Side-chain preferences of a nanobody modelled against SixA

The starting design was a 121-residue nanobody, modelled against a patch of loops and helices on the phosphohistidine phosphatase SixA from Chloroflexota. All structures and outcomes described here came from computation, with no assay behind them. Residues are numbered sequentially along each chain.

Target sequence: MELYFFRHGHAEDAQGPDFDDYARKLTDKGVERTQDAARALHKLGVKPARIYTSPRLRARQTADILSSTLGITPEARDEVNFGFNPQFIPALIHDLTNDLAVLFVGHEPDLSITVCALVGGGEIEMKKGGIARVDLLARTPLRGMLMWVLTPRVLEVVAG

Starting design: EVQLVESGGGLVQPGGSLRLSCAASGFFFIRNDMSWVRQAPGKGLEWIGRIKPDGSTEYNPSLKSLVTISRDNSKNTLYLQMNSLRAEDTATYYCATHAFDFRTRRTKKYWGQGTTVTVSS

Folding the sequences together gives this model.
Amino acid sequence: MELYFFRHGHAEDAQGPDFDDYARKLTDKGVERTQDAARALHKLGVKPARIYTSPRLRARQTADILSSTLGITPEARDEVNFGFNPQFIPALIHDLTNDLAVLFVGHEPDLSITVCALVGGGEIEMKKGGIARVDLLARTPLRGMLMWVLTPRVLEVVAG
Amino acid sequence: EVQLVESGGGLVQPGGSLRLSCAASGFFFIRNDMSWVRQAPGKGLEWIGRIKPDGSTEYNPSLKSLVTISRDNSKNTLYLQMNSLRAEDTATYYCATHAFDFRTRRTKKYWGQGTTVTVSS
Repeated sequence: MELYFFRHGHAEDAQGPDFDDYARKLTDKGVERTQDAARALHKLGVKPARIYTSPRLRARQTADILSSTLGITPEARDEVNFGFNPQFIPALIHDLTNDLAVLFVGHEPDLSITVCALVGGGEIEMKKGGIARVDLLARTPLRGMLMWVLTPRVLEVVAG
Repeated sequence: EVQLVESGGGLVQPGGSLRLSCAASGFFFIRNDMSWVRQAPGKGLEWIGRIKPDGSTEYNPSLKSLVTISRDNSKNTLYLQMNSLRAEDTATYYCATHAFDFRTRRTKKYWGQGTTVTVSS
């Protein structure tokens, strides 16, 4: 099973009274770079059977942009919100066969920590609009192999 | 079933101090920004401040010297410490948060019924 971990795109800063961080949206730059990423992932043959996203607007917008090219309607899941970790993954993939792929759209530092926990340690840097691919070797316990990490710059070049 | 319950209000003399609590349930407290808001009798809502999941805070500049917001993530509890209280601090105090409602697929603002603080000699 292929697991993809996508960090939401560049988002607006927010300050002031009664601020709702759930409503913080992508910038125009974040939208454009995510559109490039969607085209790049399509060219790379990324075909998720499911897209799970954090309920925060910047992540939902990111997932929606990816889905417009990848063809799968995203599902918002609180498991992918702040605090996402490998313990939440089995319940999200339990009904999927090993030949399928799943894409998670979420936040740092949770995504990089999750990837490193799946592959046995190390450190990676997940930039906004970046993606990591982990291929599962086992589900109990969850173990995988890091296949690649792509930055927004690499995705932009691939997109053309 | 997000629930916020404020407590610790009451009568306090001018110059006194008071600590308010807000018990939270029905959502992952540790993931959310939490806020304090107050309403003096006959007046509009006044934002006091906010605390983020990481413990960092932002305050209304006019109240910054009088208040301290803290949180205990192990107890799902938000606190407001108030010092050097004045008659104009008499108000109903509310805690608030925004959370995603998975039924409606919208962010909603939640707050409690408030706790009343009266500053009087």

From the binder's CDR1, Arg31 formed a salt bridge with target Asp78 and hydrogen bonds with Arg56 and the backbones of Asp78 and Phe82, while Asn32 bonded to target Tyr22. Framework Trp47 and CDR2 Arg50 met the target loop running from Gly16 to Asp20, as did His98 and Lys109 of CDR3. Also from CDR3, Phe100, Phe102 and Thr107 covered the target surface around Tyr22, Pro55 and Ala76 to Asp78. Each variant was compared with the working design, meaning the best obtained up to that point.

The first variant changed binder Asn32, the hydrogen-bonding partner of target Tyr22, to Arg. When this mutation was introduced, the predicted complex was weaker. No reliable pose emerged, but a long cationic side chain may have been hard to accommodate near target Arg56.

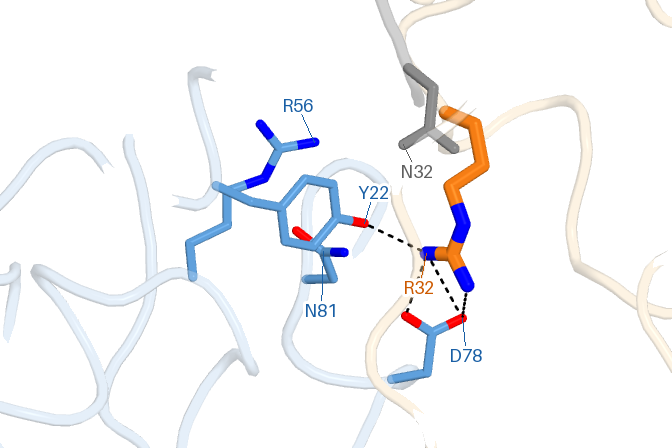
Asn32 to Arg near target Tyr22, Arg56 and Asp78, with the old side chain gray, the new one orange and target residues blue. The close-ups each come from a single predicted structure, whose polar contacts are dashed; the text counts only contacts that most of the models share.

In CDR3, His98, which rested against target Asp18 and Asp20, was mutated to Ile. Following this change, the modelled complex was less stable, and its geometry was uncertain. A branched hydrocarbon probably suited this acidic loop less well than a polar ring.

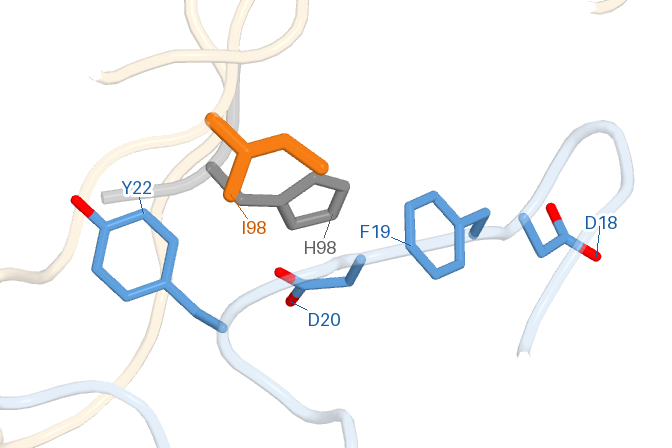
His98 to Ile beside target Asp18, Phe19, Asp20 and Tyr22.

Mutating binder Asn32 to Gly removed the side chain that bonded to target Tyr22. After this mutation, the binder showed about the same predicted affinity as the working design, which kept Asn. Gly32 made no steady contact. Binder Trp47 gained packing against target Gly16, whereas Phe100 lost target Arg60 and Lys109 lost both its packing and its salt bridge with target Asp18. The hydrogen bond to Tyr22 thus appeared dispensable, at least with glycine here.

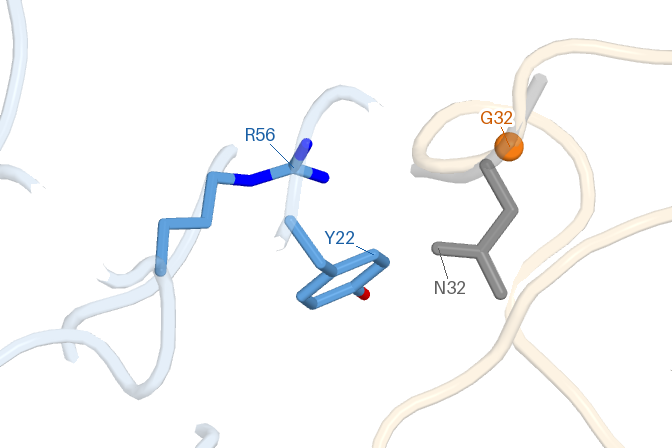
Asn32 to Gly with target Tyr22 and Arg56.

Phe102 of CDR3, which lay across target Pro55, Ala76, Arg77 and Asp78, was changed to Arg. The mutation seemed to hurt predicted binding, and the binder could not be placed with confidence. Arginine might have paired with Asp78, but the loss of a broad ring and the added charge near Arg77 plausibly counted for more.

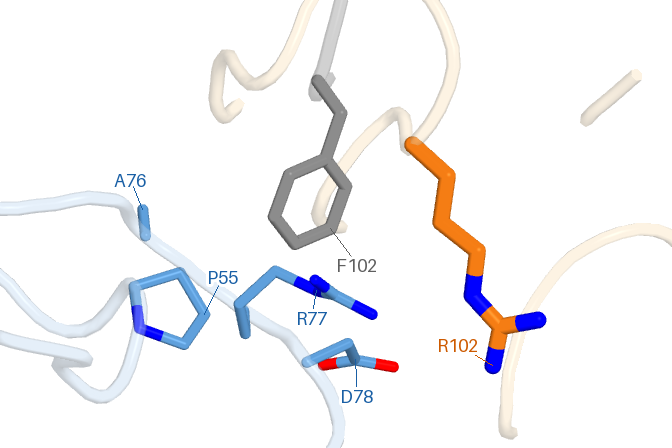
Phe102 to Arg against target Pro55, Ala76, Arg77 and Asp78.

Further along CDR3, Lys109, which formed a salt bridge with target Asp18, was mutated to His. This made computed binding weaker and left the pose unresolved. Histidine is shorter and mostly uncharged, so it was probably a poorer match for the acidic loop, although the Gly32 variant had lost the same bridge without an overall penalty.

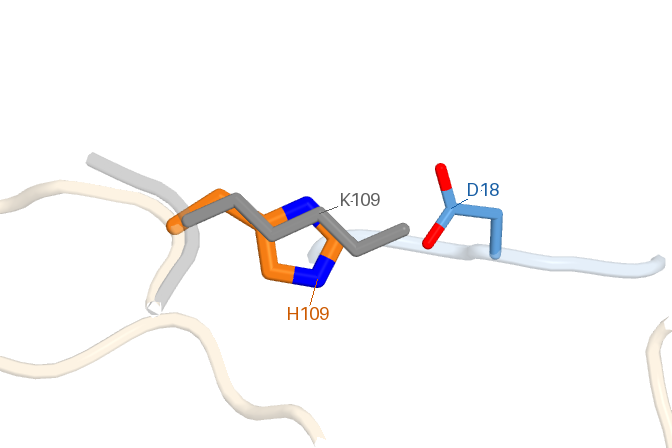
Lys109 to His, superimposed on the earlier design's pose, beside target Asp18.

Binder Asn32 was next mutated to Tyr, exchanging the amide that bonded to target Tyr22 for an aromatic ring. Against the target, this form was predicted to perform worse than the working design. Its contacts could not be assigned, but the result, like that for Arg, suggested limited room at this position.

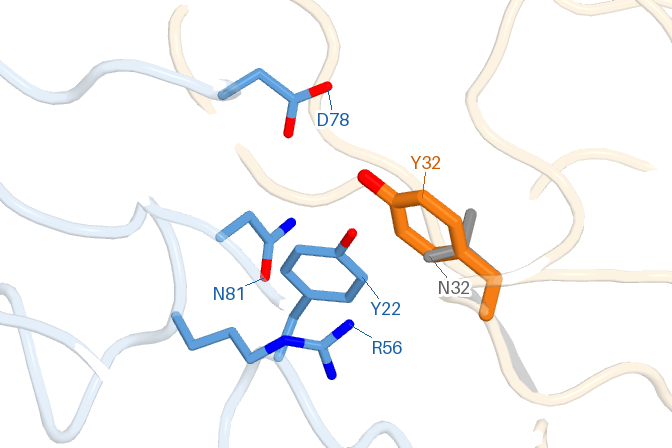
Asn32 to Tyr, overlaid on the earlier design's pose, among target Tyr22, Arg56, Asp78 and Asn81.

Phe100 of CDR3 sat against target Tyr22, Pro55 and Arg60 and was changed to Leu. With leucine introduced, the modelled complex was weaker and had no dependable arrangement. Leucine kept the hydrophobic character, so the site probably favored the size or flat face of a ring, which packs well against tyrosine, proline and arginine.

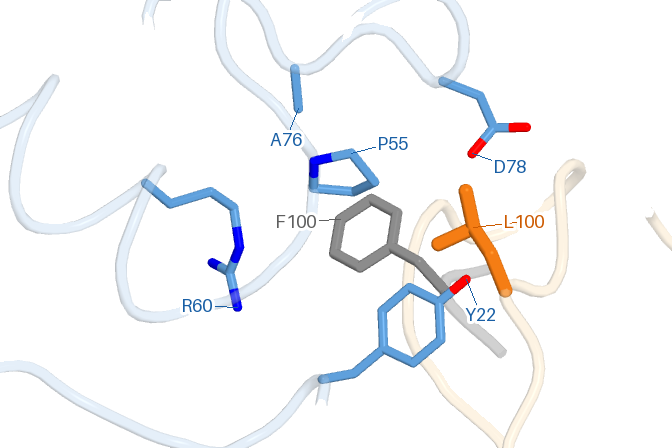
Phe100 to Leu with target Tyr22, Pro55 and Arg60.

The mutation of binder Asn32 to Ser put a short hydroxyl side chain where the amide had met target Tyr22. Following it, the complex was computed to be less stable, with no clear pose. Since glycine had been tolerated, neither smaller size nor a lost hydrogen bond was a sufficient explanation. Asn and Gly both readily adopt backbone conformations that other residues disfavor, and CDR1 may have needed one here.

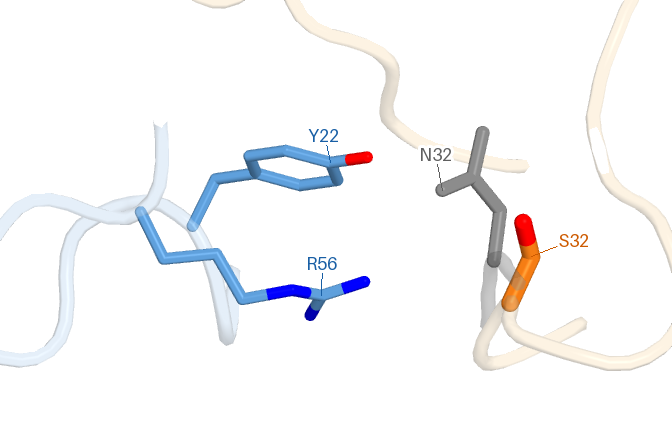
Asn32 to Ser near target Tyr22 and Arg56.

Binder Phe102 was then changed to Met, replacing the ring that covered target Pro55 and Ala76 to Asp78. Afterwards, the binder showed a loss in predicted affinity relative to the working design. No trustworthy contacts were obtained, but a flexible nonpolar chain was apparently no substitute for a rigid aromatic surface.

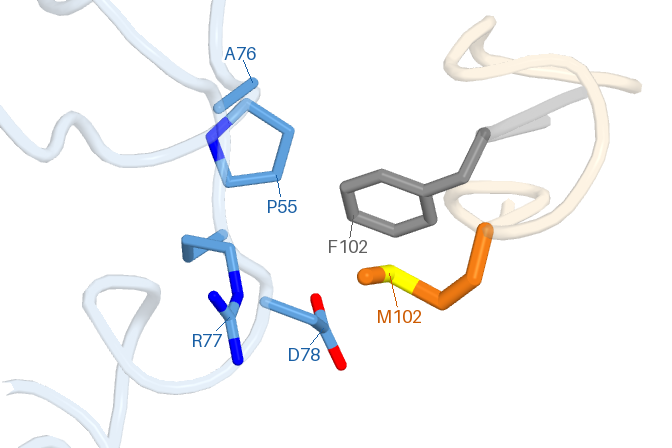
Phe102 to Met beside target Pro55 and Ala76 to Asp78.

Another variant took binder Phe100, the ring contacting target Tyr22, Pro55 and Arg60, to Ile. In the predictions this seemed to impair binding, and the binder's placement was uncertain. Both aliphatic replacements had now fallen short, strengthening the inference that the ring itself mattered.

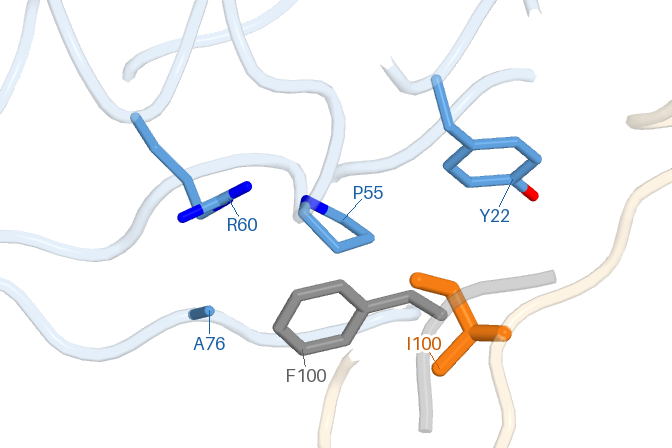
Phe100 to Ile among target Tyr22, Pro55, Arg60 and Ala76.

Thr107 of CDR3, which leaned on target Tyr22, was mutated to His. The change weakened modelled binding and gave no convincing pose. The larger imidazole may have crowded a spot where compact threonine fitted beside the tyrosine.

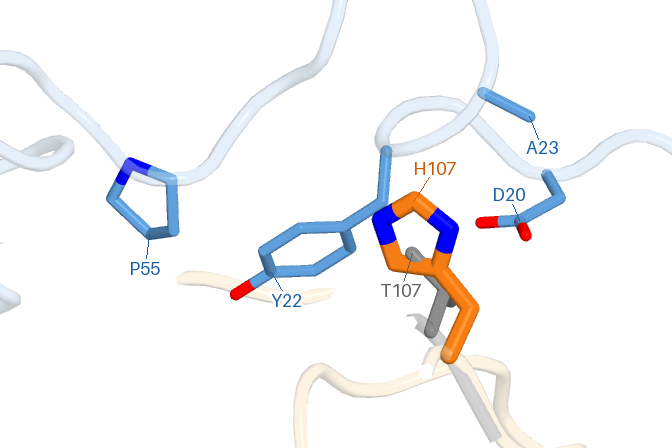
Thr107 to His near target Asp20, Tyr22, Ala23 and Pro55.

Binder Lys109, the charged partner of target Asp18, was changed to Asn. This form performed worse than the working design in the calculations, and its interface remained undefined. As with histidine, a shorter, neutral side chain had replaced lysine, suggesting that reach, positive charge or both were useful here.

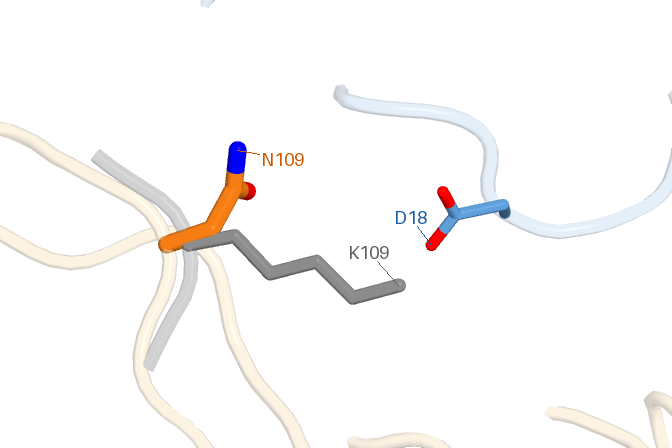
Lys109 to Asn, laid onto the earlier design's pose, with target Asp18.

Asp33 of CDR1, which only grazed target Phe19 and Asp21, was mutated to Ser. When serine was introduced, the predicted complex was weaker and could not be modelled confidently. Such marginal contacts did not explain the loss, though the aspartate may have helped to organize the binder's own loops. The starting sequence therefore remained the working design.

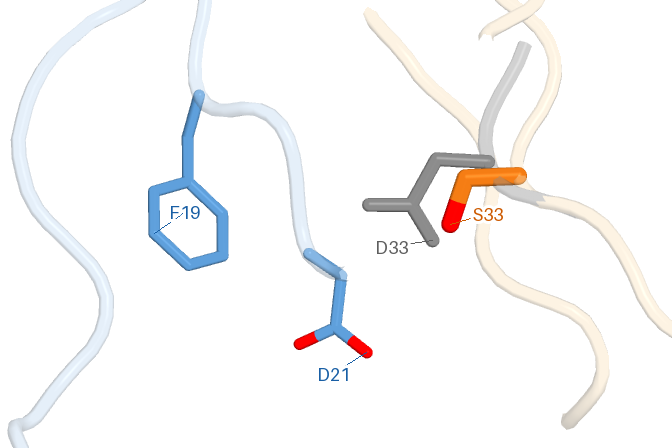
Asp33 to Ser beside target Phe19 and Asp21.

Also in CDR1, Ile30, which had no persistent contact with the target, was changed to Phe. Following this mutation, the modelled complex was more stable, and the variant became the working design. Phe30 just brushed target Phe82, while binder Lys109 stopped packing against target Asp18 but kept its salt bridge. The larger ring may have extended the nonpolar edge of the interface, although so light a contact was thin evidence.

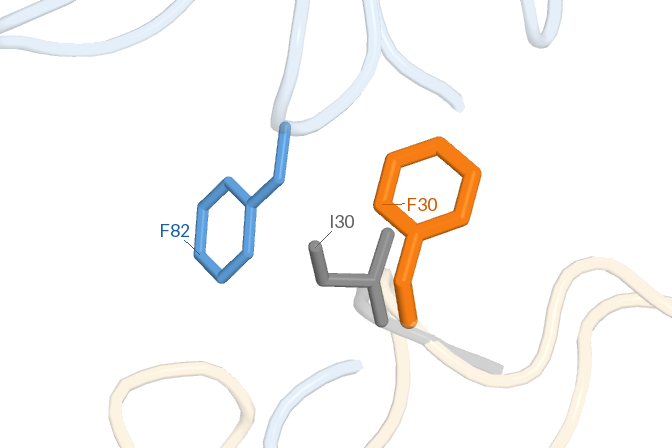
Ile30 to Phe with target Phe82.

On this background, binder Phe102, still lying over target Pro55 and Ala76 to Asp78, was mutated to Trp. After the change, predicted affinity was roughly level with that of the working design, and Phe was retained. Trp102 packed against the same target residues. Taken with the Arg and Met variants, this suggested that the patch favored an aromatic face but gained nothing from a larger one.

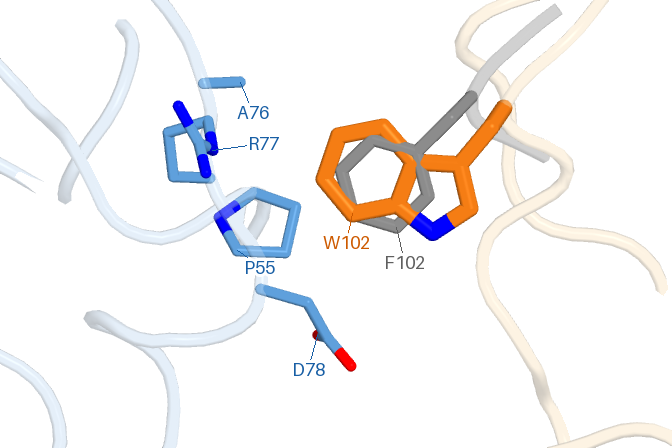
Phe102 to Trp against target Pro55, Ala76, Arg77 and Asp78.

Ala99 of CDR3, in only glancing contact with target Tyr22, was changed to Val. This seemed to help predicted binding and was carried forward. Val99 itself made no steady target contact, but binder Thr107 gained a hydrogen bond to target Asp20, and binder Arg105 came near the like charge of target Arg60. Valine may have adjusted the shape of CDR3 enough to outweigh that potential repulsion.

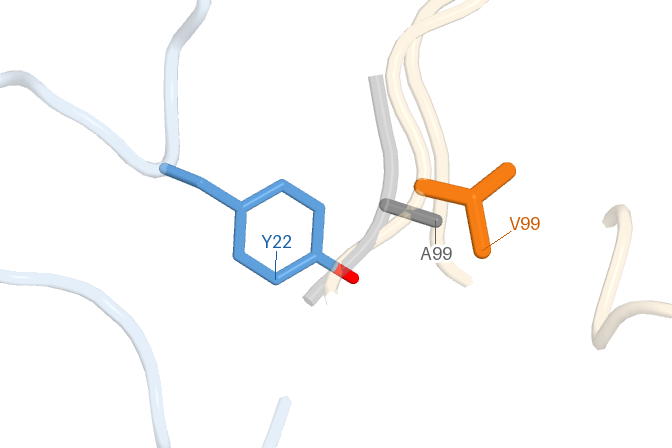
Ala99 to Val near target Tyr22.

In CDR2, Asp54, which did not consistently touch the target, was mutated to Leu. This made no appreciable difference to computed binding, and the working design kept Asp. Leu54 was likewise out of contact, which probably explained why exchanging a charge for a hydrocarbon mattered so little.

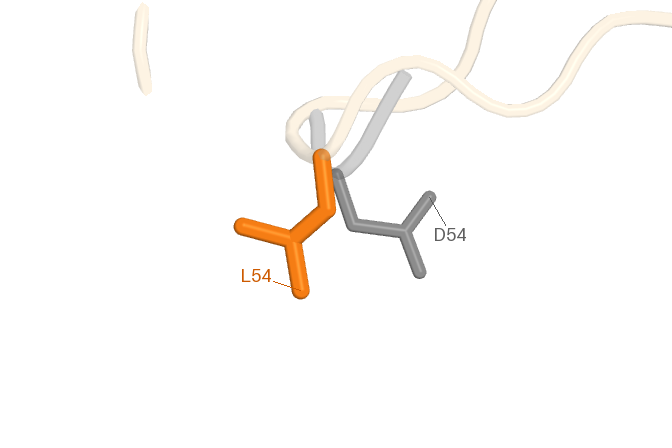
Asp54 to Leu, with no target residue close enough to be drawn.

Phe29 of CDR1, also without a steady partner on the target, was changed to Ile. This form was predicted to perform better than the working design and replaced it. Ile29 stayed out of contact, but binder Phe30 now packed against target Gly83, and binder Arg50 against target Pro17. Binder Arg31 lost packing with target Asn81, and the hydrogen bond from Thr107 to target Asp20 disappeared. The smaller side chain may have let CDR1 settle differently, so the benefit was probably indirect.

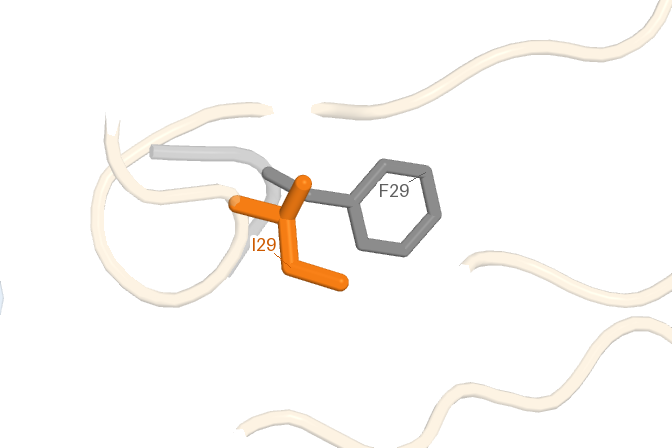
Phe29 to Ile, with no target residue near enough to be shown.

The best design overall combined Phe29 to Ile, Ile30 to Phe and Ala99 to Val. It ranked far above the starting design in predicted binding, and its interface was modelled with moderate confidence.

Final design: EVQLVESGGGLVQPGGSLRLSCAASGFFIFRNDMSWVRQAPGKGLEWIGRIKPDGSTEYNPSLKSLVTISRDNSKNTLYLQMNSLRAEDTATYYCATHVFDFRTRRTKKYWGQGTTVTVSS

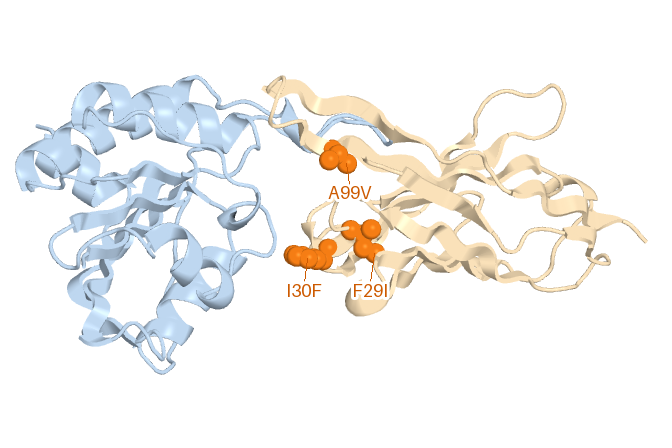
The whole final complex, with the target pale blue, the binder pale orange and the side chains that differ from the start as orange spheres.

Taken together, the predictions favored a binder that laid aromatic rings on the surface around target Pro55: Phe at binder position 100, reaching target Tyr22 and Arg60, and Phe or Trp at 102, covering target Ala76 to Asp78. Beside target Asp18, Asp20 and Tyr22, they favored polar His98, compact Thr107 and long, cationic Lys109. Binder Arg31 held its salt bridge to target Asp78, Trp47 and Arg50 met target Pro17, and Pro53 rested on target Phe82, although none of these binder positions was varied.

Around this core, the predictions preferred Phe at binder position 30, near target Phe82 and Gly83, and branched hydrophobic residues at 29 (Ile) and 99 (Val), which probably acted through loop shape. They also favored keeping Asp at 33 and either Asn or Gly at 32. The changes to avoid were Leu or Ile at 100, Arg or Met at 102, bulky residues or Ser at 32, Ser at 33, Ile at 98, His at 107, and shorter, uncharged side chains at 109.